Antibody Fv variants against FliJ

The target is the flagellar FliJ protein from Listeriaceae.

Target sequence: MHDKDREIDSWNQRLRHVADDQYAKEREIRRQKQLLDEVDFVHNRNNRLFHELGSTWHRDREMAVFLDTQRHEYQRQHFHVVDGMEEEQVRMEREKRALIEKESDYYAARRKVELGGEQV

Starting Fv, numbered sequentially along each chain: VH: EVQLVQSGAEVKKPGSSVKVSCKASGGTLINYLVSWVRQAPGQGLEWMGGIHPMYRITNYAQKFQGRVTITADESTSTAYMELSSLRSEDTAVYYCARTRFATGRGGSWGQGTLVTVSS VL: NFMLTQPHSVSESPGKTVTISCTRSSGSIRYNLYYWYQQRPGSAPTTVIYRRRLRASGVPDRFSGSIDSSSNSASLTISGLKTEDEADYYCQSGDYFTSLSVFGGGTKLTVL

Predicted starting complex, target first:
């Protein structure tokens, strides 16, 4: 008695689940990339603002020091956020590659079952 | 994927202007930074400027400020770069490139447009 | 107002690892984004790395980007070199405060 058909169906179900996981990961990656775009756009506008403020207040020593302090603090905060987002992007891409490998392994396992009943 | 198709090669005289087009085929320009980059014979890449059509933000390299105009037509998904007061040093291949601002998604380059400035 | 300096050329054997540097002349490397492009002879450039270290779509894992604050430089590392990697490589960055964008001079990679 062959349980071959039941085992093939089991591998097909696993393959469907890994495909769903890949699709979900791809969506997650797309959303992260869009968020990075939005953060960078705001950052460029803020850079223009600081440049304009520096030009406006260049002769006021107290204001110039204040603006420079705010610019440095803004830079630090922005760098911290962006670095974390880039690290998360790298992690997600690694996980996507792992899902692709998992799918390849599942295809190999299903093929082994498909061939095993014929090699007597 | 999106293809960026540029207008054909041009031969120009010194003092004239050139306008190069860059059409996004199978996609759009609206959510992208479109950059113009040139490469003189045997030389490296030189950034000229760029435009973000959705936010209507245009930036130019200082070297080209006053001679370059970069525009986009969102309805035709086409960007344009016009360089005026041409000199022999402006002989180069002119590229357009489309990138999402932060991510590099759709980081496509056009095929290049040779502009030759000679008398 | 800054420059990006790359070595004129680098060479290495197939299967080995090469690193191409991109040194920023002023301002901190930490607060800027870096991009790497590959250009084969007679072809338009293609994007390899964006935002310092993120690989563009379709780029093999053997390409990686990094930054180093102590040397104020960005780097492109190519491991497992293949003959098809022979090309010119350009780094690019912008100044956060002036919105200027600058290319490095380019590096010719020869795979021997």

All structures and binding outcomes described here are computed, not measured.

Put simply, light-chain p.Leu54Asp + p.Tyr96Ala + p.Ser99Phe is predicted to make the Fv stick less tightly than the starting design. Neither antibody can be placed reliably on the target, so contacts cannot explain the decline. The start remains the reference, the best design so far and the parent of the next.

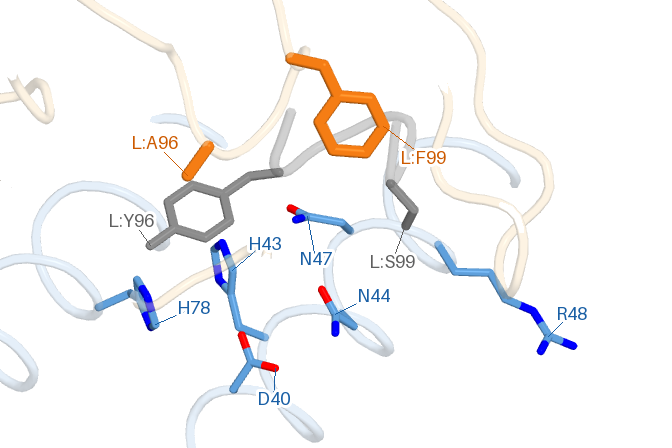
Light-chain p.Tyr96Ala + p.Ser99Phe, with old side chains in gray, new ones in orange, and target residues, including His43, Asn47 and His78, in blue. Throughout, dashed lines are the polar contacts of just the one model drawn; the text follows the consensus of the predictions, so the two can differ.

For heavy-chain p.Phe101Arg + light-chain p.Arg55His, the predicted outcome is essentially no change in affinity. The binding mode is still uncertain after exchanging one large CDR-H3 side chain for another, and neither mutation is kept.

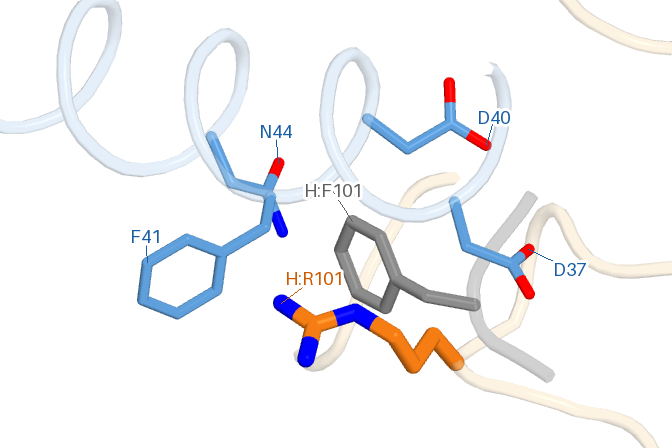
Heavy-chain p.Phe101Arg with target Asp37, Asp40, Phe41 and Asn44.

The heavy-chain p.Arg100Gly + p.Phe101Ala design is expected to associate far more readily than the reference. It has a well-defined pose, yet neither new residue makes steady contact with the target. The benefit is probably indirect: removing bulk may let CDR-H3 settle against the helical surface. The two contributions cannot be separated, and both mutations pass into the new reference.

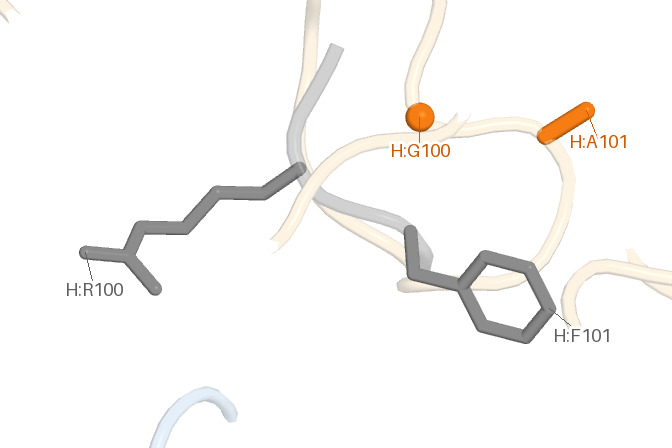
Heavy-chain p.Arg100Gly + p.Phe101Ala, with the earlier binder laid onto the new pose and no target residue near enough to draw.

In silico, affinity with light-chain p.Tyr31Asn + p.Arg51Asp declines sharply. In the reference, light-chain Tyr31 rests against target Phe79, while light-chain Arg51 touches target Leu36 and forms salt bridges with target Asp40 and Glu86. The variant has no dependable pose. An aspartate would probably be repelled by these acids, and asparagine offers little to replace an aromatic ring. Both mutations are dropped.

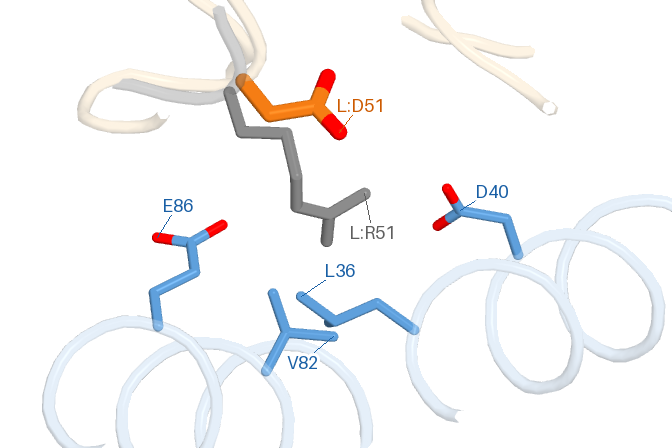
Light-chain p.Arg51Asp laid onto the earlier design's pose, with target Leu36, Asp40, Val82 and Glu86.

The binder bearing light-chain p.Tyr31Ala + p.Arg53Thr is modelled to engage the target far less tightly than the reference does. Its placement is again uncertain. It gives up the ring against target Phe79 and an arginine that pairs with target Asp83, Glu86 and Glu87 and lies against target Val90. Short, neutral side chains seem poor substitutes, though either loss could dominate. The reference stands.

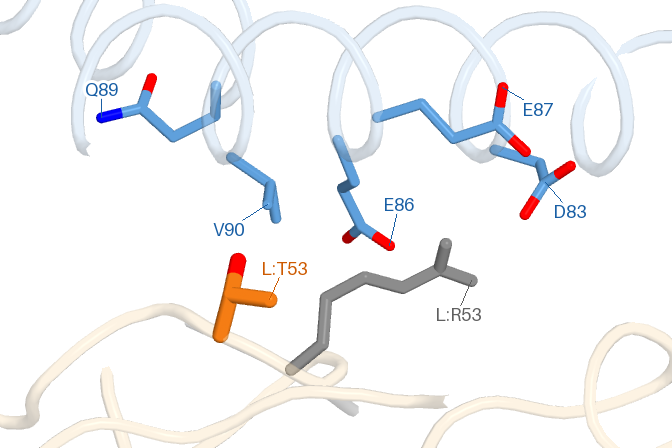
Light-chain p.Arg53Thr with target Asp83, Glu86, Glu87 and Val90.

Heavy-chain p.Gly104Lys + light-chain p.Arg52Lys makes the Fv stick much less tightly in the prediction. Beforehand, heavy-chain Gly104 grazes target Asp40, and light-chain Arg52 lies on target Phe79 while bridging to target Asp83 and Glu86. Afterwards, no clear pose emerges. Lysine keeps arginine's charge but lacks its flat guanidinium group, which may matter here; alternatively, the other lysine may crowd CDR-H3. Neither is retained.

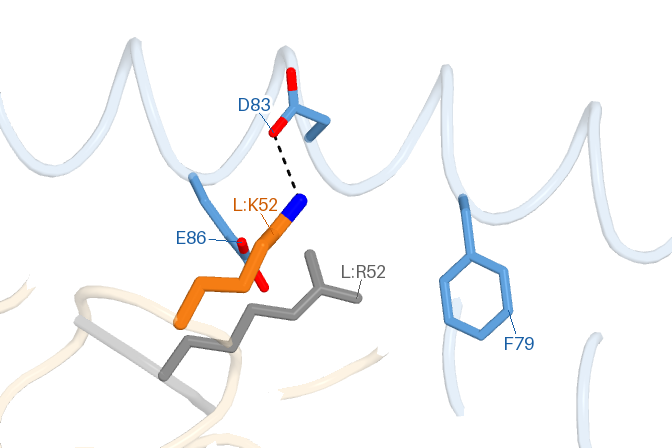
Light-chain p.Arg52Lys with target Phe79, Asp83 and Glu86.

For heavy-chain p.Tyr55Ala + light-chain p.Asn32Ser, the prediction is about the same affinity. Heavy-chain Tyr55 only brushes target Arg48, whereas the alanine sits against target Arg45. Light-chain position 32 stays at the edge of target Phe79. Heavy-chain Ala102 and light-chain Leu33 gain packing on target Asp37 and Phe79, respectively, without a net benefit. Neither original side chain appears essential, and the reference is unchanged.

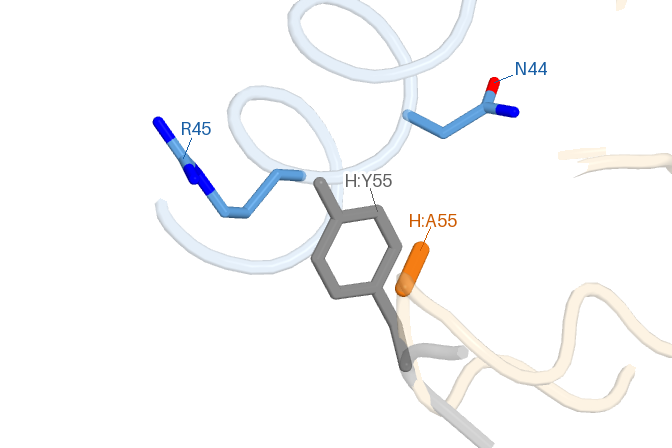
Heavy-chain p.Tyr55Ala with target Asn44 and Arg45, the earlier binder laid onto the new pose.

With heavy-chain p.Tyr55Val + p.Gly104Asn + light-chain p.Tyr34Phe, the Fv is expected to associate more readily than the reference. Heavy-chain Val55 nestles against target Asn44, Asn47 and His51, where tyrosine only skimmed target Arg48, and the neighbouring heavy-chain Met54 backbone gains a hydrogen bond to that arginine. Heavy-chain Asn104 scarcely reaches target Lys33, light-chain position 34 has no stable contact in either form, and heavy-chain Arg105 loses its salt bridge to target Asp37. A closer CDR-H2 fit is a plausible cause, although valine is not tested alone. All three mutations enter the reference.

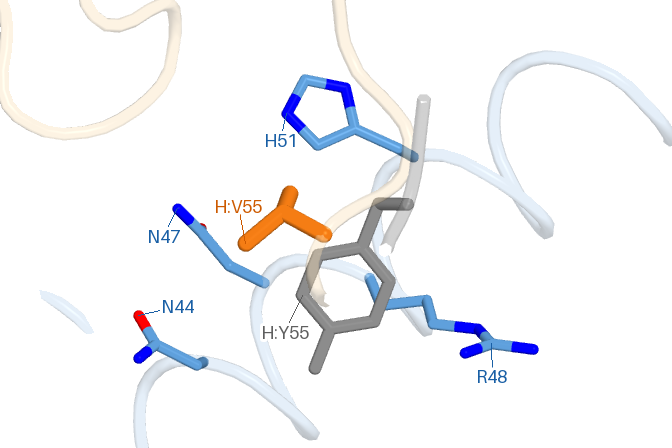
Heavy-chain p.Tyr55Val with target Asn44, Asn47, Arg48 and His51, the earlier binder laid onto the new pose.

Computed affinity for light-chain p.Arg30Glu + p.Tyr31Phe declines relative to the reference. Light-chain Arg30 forms a salt bridge with target Asp83, while the glutamate merely grazes target Phe79. Light-chain Phe31 preserves the packing on target Phe79 and also meets target Arg76. The charge reversal beside an acidic patch is therefore the likelier cause, though some CDR-H2 contacts are lost too. The design is set aside.

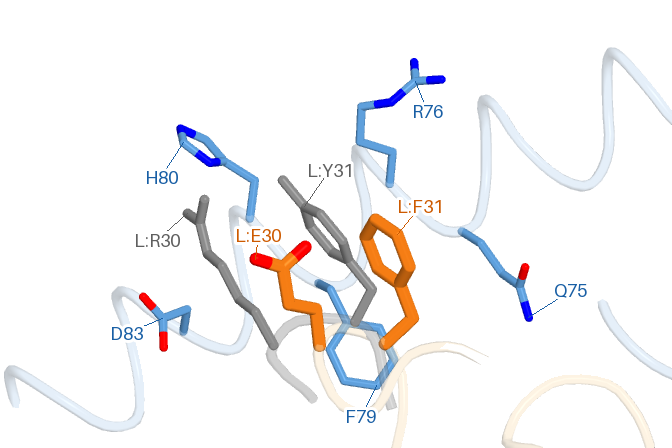
Light-chain p.Arg30Glu + p.Tyr31Phe with target Arg76, Phe79, His80 and Asp83.

The binder bearing heavy-chain p.Asn104Phe + light-chain p.Arg51Val is predicted to engage about as tightly as the reference. Heavy-chain position 104 goes from marginal contact to none that persists. Light-chain Val51 still touches target Glu86 but loses the arginine's salt bridges to target Asp40 and Glu86. New contacts, such as heavy-chain His52 against target Phe41, may compensate. Arginine thus seems dispensable at light-chain position 51 in this combination, but neither mutation is adopted.

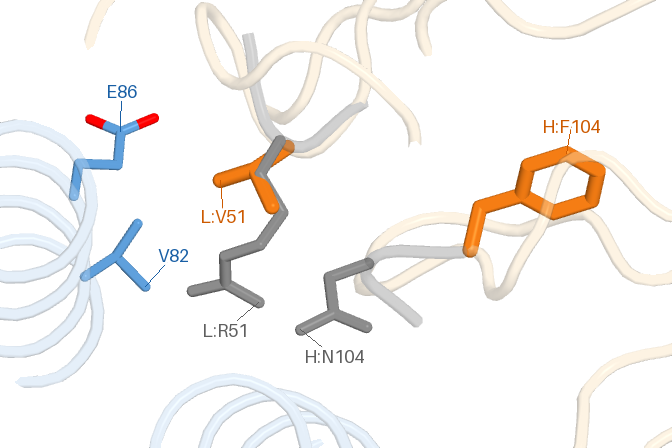
Heavy-chain p.Asn104Phe + light-chain p.Arg51Val with target Val82 and Glu86, the earlier binder laid onto the new pose.

Heavy-chain p.Arg56Glu + p.Ala102Leu makes the modelled binder stick far less tightly. Heavy-chain Glu56 replaces a like-charge approach to target Arg48 with a salt bridge, and heavy-chain Leu102 meets target Asp40 as alanine did. These local contacts do not explain the drop. Elsewhere, hydrogen bonds disappear between the heavy-chain Met54 backbone and target Arg48, and between light-chain Tyr96 and target His78. The larger leucine may shift the Fv, and a new salt bridge evidently guarantees nothing. Both mutations are discarded.

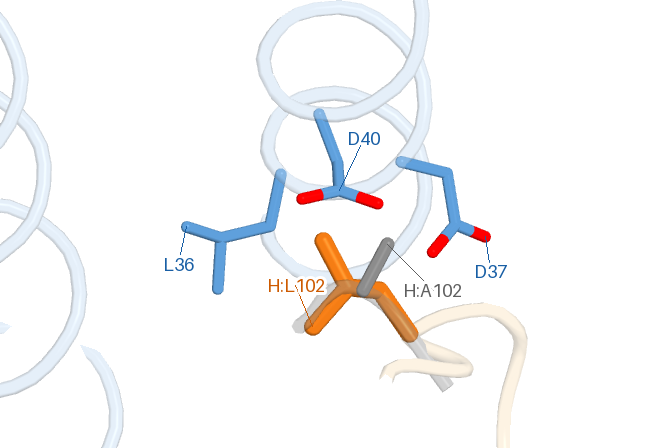
Heavy-chain p.Ala102Leu with target Leu36, Asp37 and Asp40.

For heavy-chain p.Asn104Gly + light-chain p.Gly94Arg + p.Tyr96Phe, the predicted outcome is a gain of affinity. Neither the restored heavy-chain Gly104 nor light-chain Arg94 holds a steady target contact. Light-chain Phe96 keeps the packing on target His43, Gln75 and Phe79 but gives up target His78, hydrogen bond included. Meanwhile, the heavy-chain Asn31 backbone gains a hydrogen bond to target Asn44, and heavy-chain Ala102 reaches target His43. The loops may sit better overall, though no single mutation can be credited. This design becomes the reference.

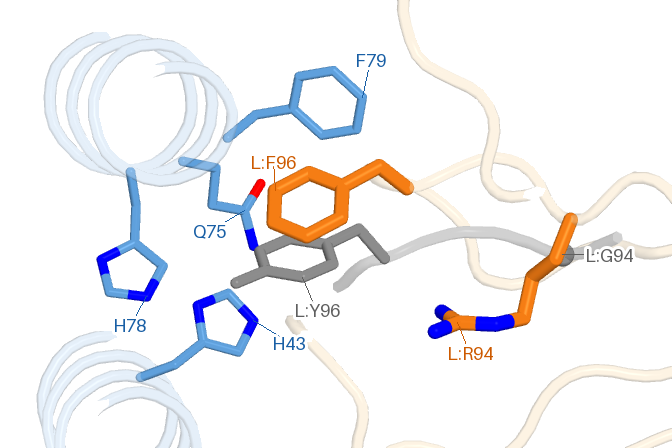
Light-chain p.Gly94Arg + p.Tyr96Phe with target His43, Gln75, His78 and Phe79.

The heavy-chain p.His52Asn + p.Thr99Asn + light-chain p.Tyr31Phe design is expected to associate about as readily as the reference. Heavy-chain Asn52 preserves histidine's hydrogen bond to target Asn44, and heavy-chain position 99 has no lasting contact either way. Light-chain Phe31 loses the hydrogen bond to target His80 but still lies against target Arg76, Phe79 and His80, suggesting that the ring matters more than the hydroxyl. None of these mutations is carried forward.

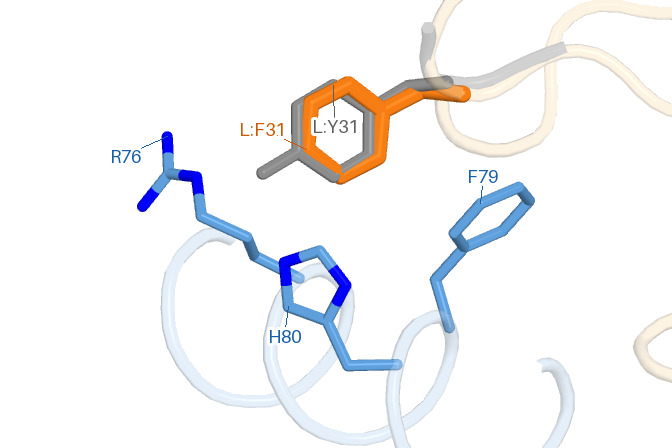
Light-chain p.Tyr31Phe with target Arg76, Phe79 and His80.

In silico, affinity with heavy-chain p.Arg105Val + light-chain p.Leu54His falls far below that of the reference. Heavy-chain Arg105 stretches along target Lys33 and Leu36 and pairs with target Asp37; valine lacks that reach and charge, and only brushes target Glu86. Light-chain His54 keeps leucine's contact with target Glu86 but loses target Gln89. Heavy-chain His52 also lets go of target Asn44. Either mutation could be responsible, and neither is kept.

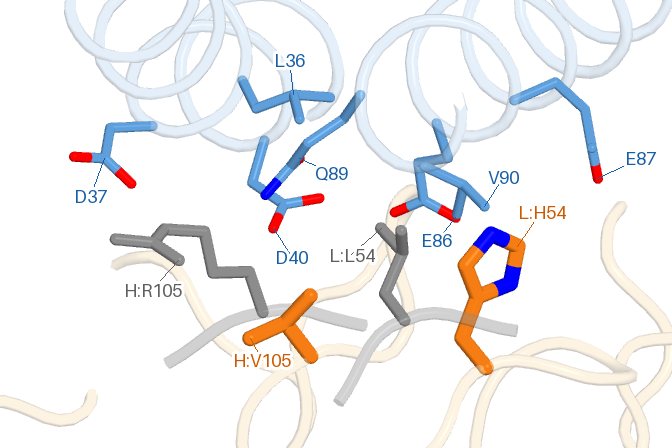
Heavy-chain p.Arg105Val + light-chain p.Leu54His with target Leu36, Asp37, Glu86 and Gln89.

The binder bearing heavy-chain p.Thr103His + light-chain p.Tyr31Trp + p.Leu54His is computed to engage far less tightly than the reference. Heavy-chain Thr103 fits against target Leu36 and hydrogen-bonds to target Asp40 through both backbone and side chain, an arrangement histidine may be too large to reproduce. Tryptophan may likewise overfill the site at target Phe79, and the leucine against target Glu86 and Gln89 is again removed. The variant cannot be positioned reliably, so the cause stays open and the reference holds.

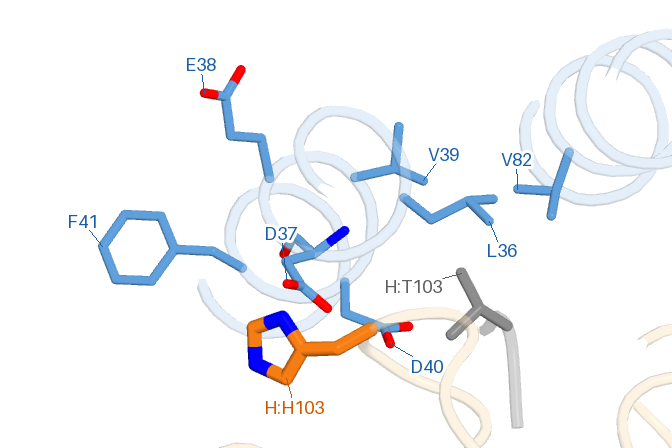
Heavy-chain p.Thr103His laid onto the earlier design's pose, with target Leu36, Asp37, Val39 and Asp40.

Put simply, heavy-chain p.Val55Ser + p.Arg56Trp is predicted to leave the Fv sticking much as before. Heavy-chain Ser55 meets target Arg48 in place of valine's contacts with target Asn44 and Asn47. Heavy-chain Trp56 has no steady contact, shedding both arginine's packing on target Arg48 and His51 and its like-charge approach. Other CDR-H2 hydrogen bonds go, but heavy-chain Asn31 gains contacts with target Asp40 and Phe41, which may balance the losses. The mutations are not retained.

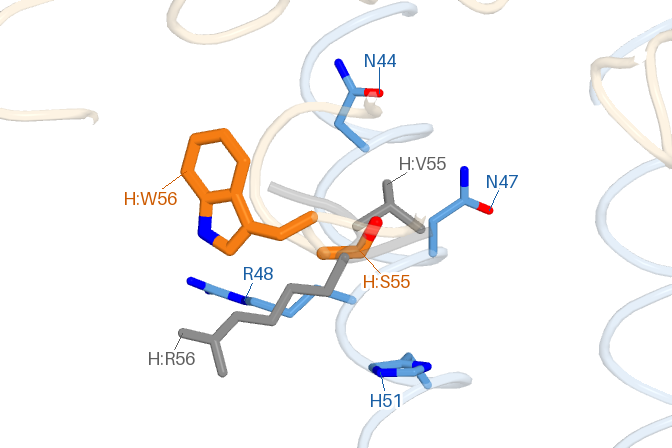
Heavy-chain p.Val55Ser + p.Arg56Trp with target Asn44, Asn47, Arg48 and His51.

The best design overall is the last reference, which differs from the start by heavy-chain p.Tyr55Val + p.Arg100Gly + p.Phe101Ala and light-chain p.Tyr34Phe + p.Gly94Arg + p.Tyr96Phe. It has a confidently modelled interface and is predicted to bind far better than the start.

Final sequence: VH: EVQLVQSGAEVKKPGSSVKVSCKASGGTLINYLVSWVRQAPGQGLEWMGGIHPMVRITNYAQKFQGRVTITADESTSTAYMELSSLRSEDTAVYYCARTGAATGRGGSWGQGTLVTVSS VL: NFMLTQPHSVSESPGKTVTISCTRSSGSIRYNLFYWYQQRPGSAPTTVIYRRRLRASGVPDRFSGSIDSSSNSASLTISGLKTEDEADYYCQSRDFFTSLSVFGGGTKLTVL

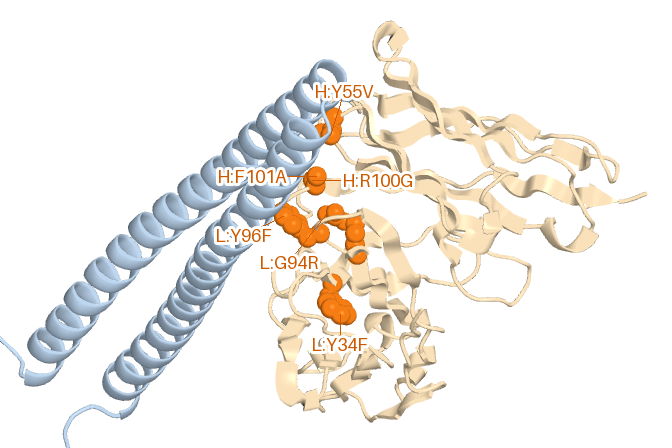
The whole final complex, with the target in pale blue, the binder in pale orange and side chains that differ from the start as orange spheres.

The predictions favor a binder that brings positive charge to the target's acidic helical surfaces. Light-chain Arg51, Arg52 and Arg53 together cover target Asp83, Glu86 and Glu87, light-chain Arg55 pairs with target Glu93, and heavy-chain Arg105 pairs with target Asp37. Of these, light-chain position 51 tolerates valine in one combination. Around target Gln75, Arg76 and Phe79, the models favor aromatic rings at light-chain positions 31, 96 and 97, with hydroxyls apparently optional at the first two. Leucine appears to suit light-chain position 54.

On the heavy chain, the predictions favor small residues through positions 100 to 102, with Thr103 hydrogen-bonding to target Asp40. Near target Asn44, histidine or asparagine serves at heavy-chain position 52, and compact valine fits the fairly tolerant position 55. The changes to avoid, each inferred from combined mutations, are acidic residues facing the target's acidic patch, loss of the light-chain position 31 ring, replacement of light-chain Arg52 or Arg53 or heavy-chain Arg105, and added bulk at heavy-chain positions 102 and 103.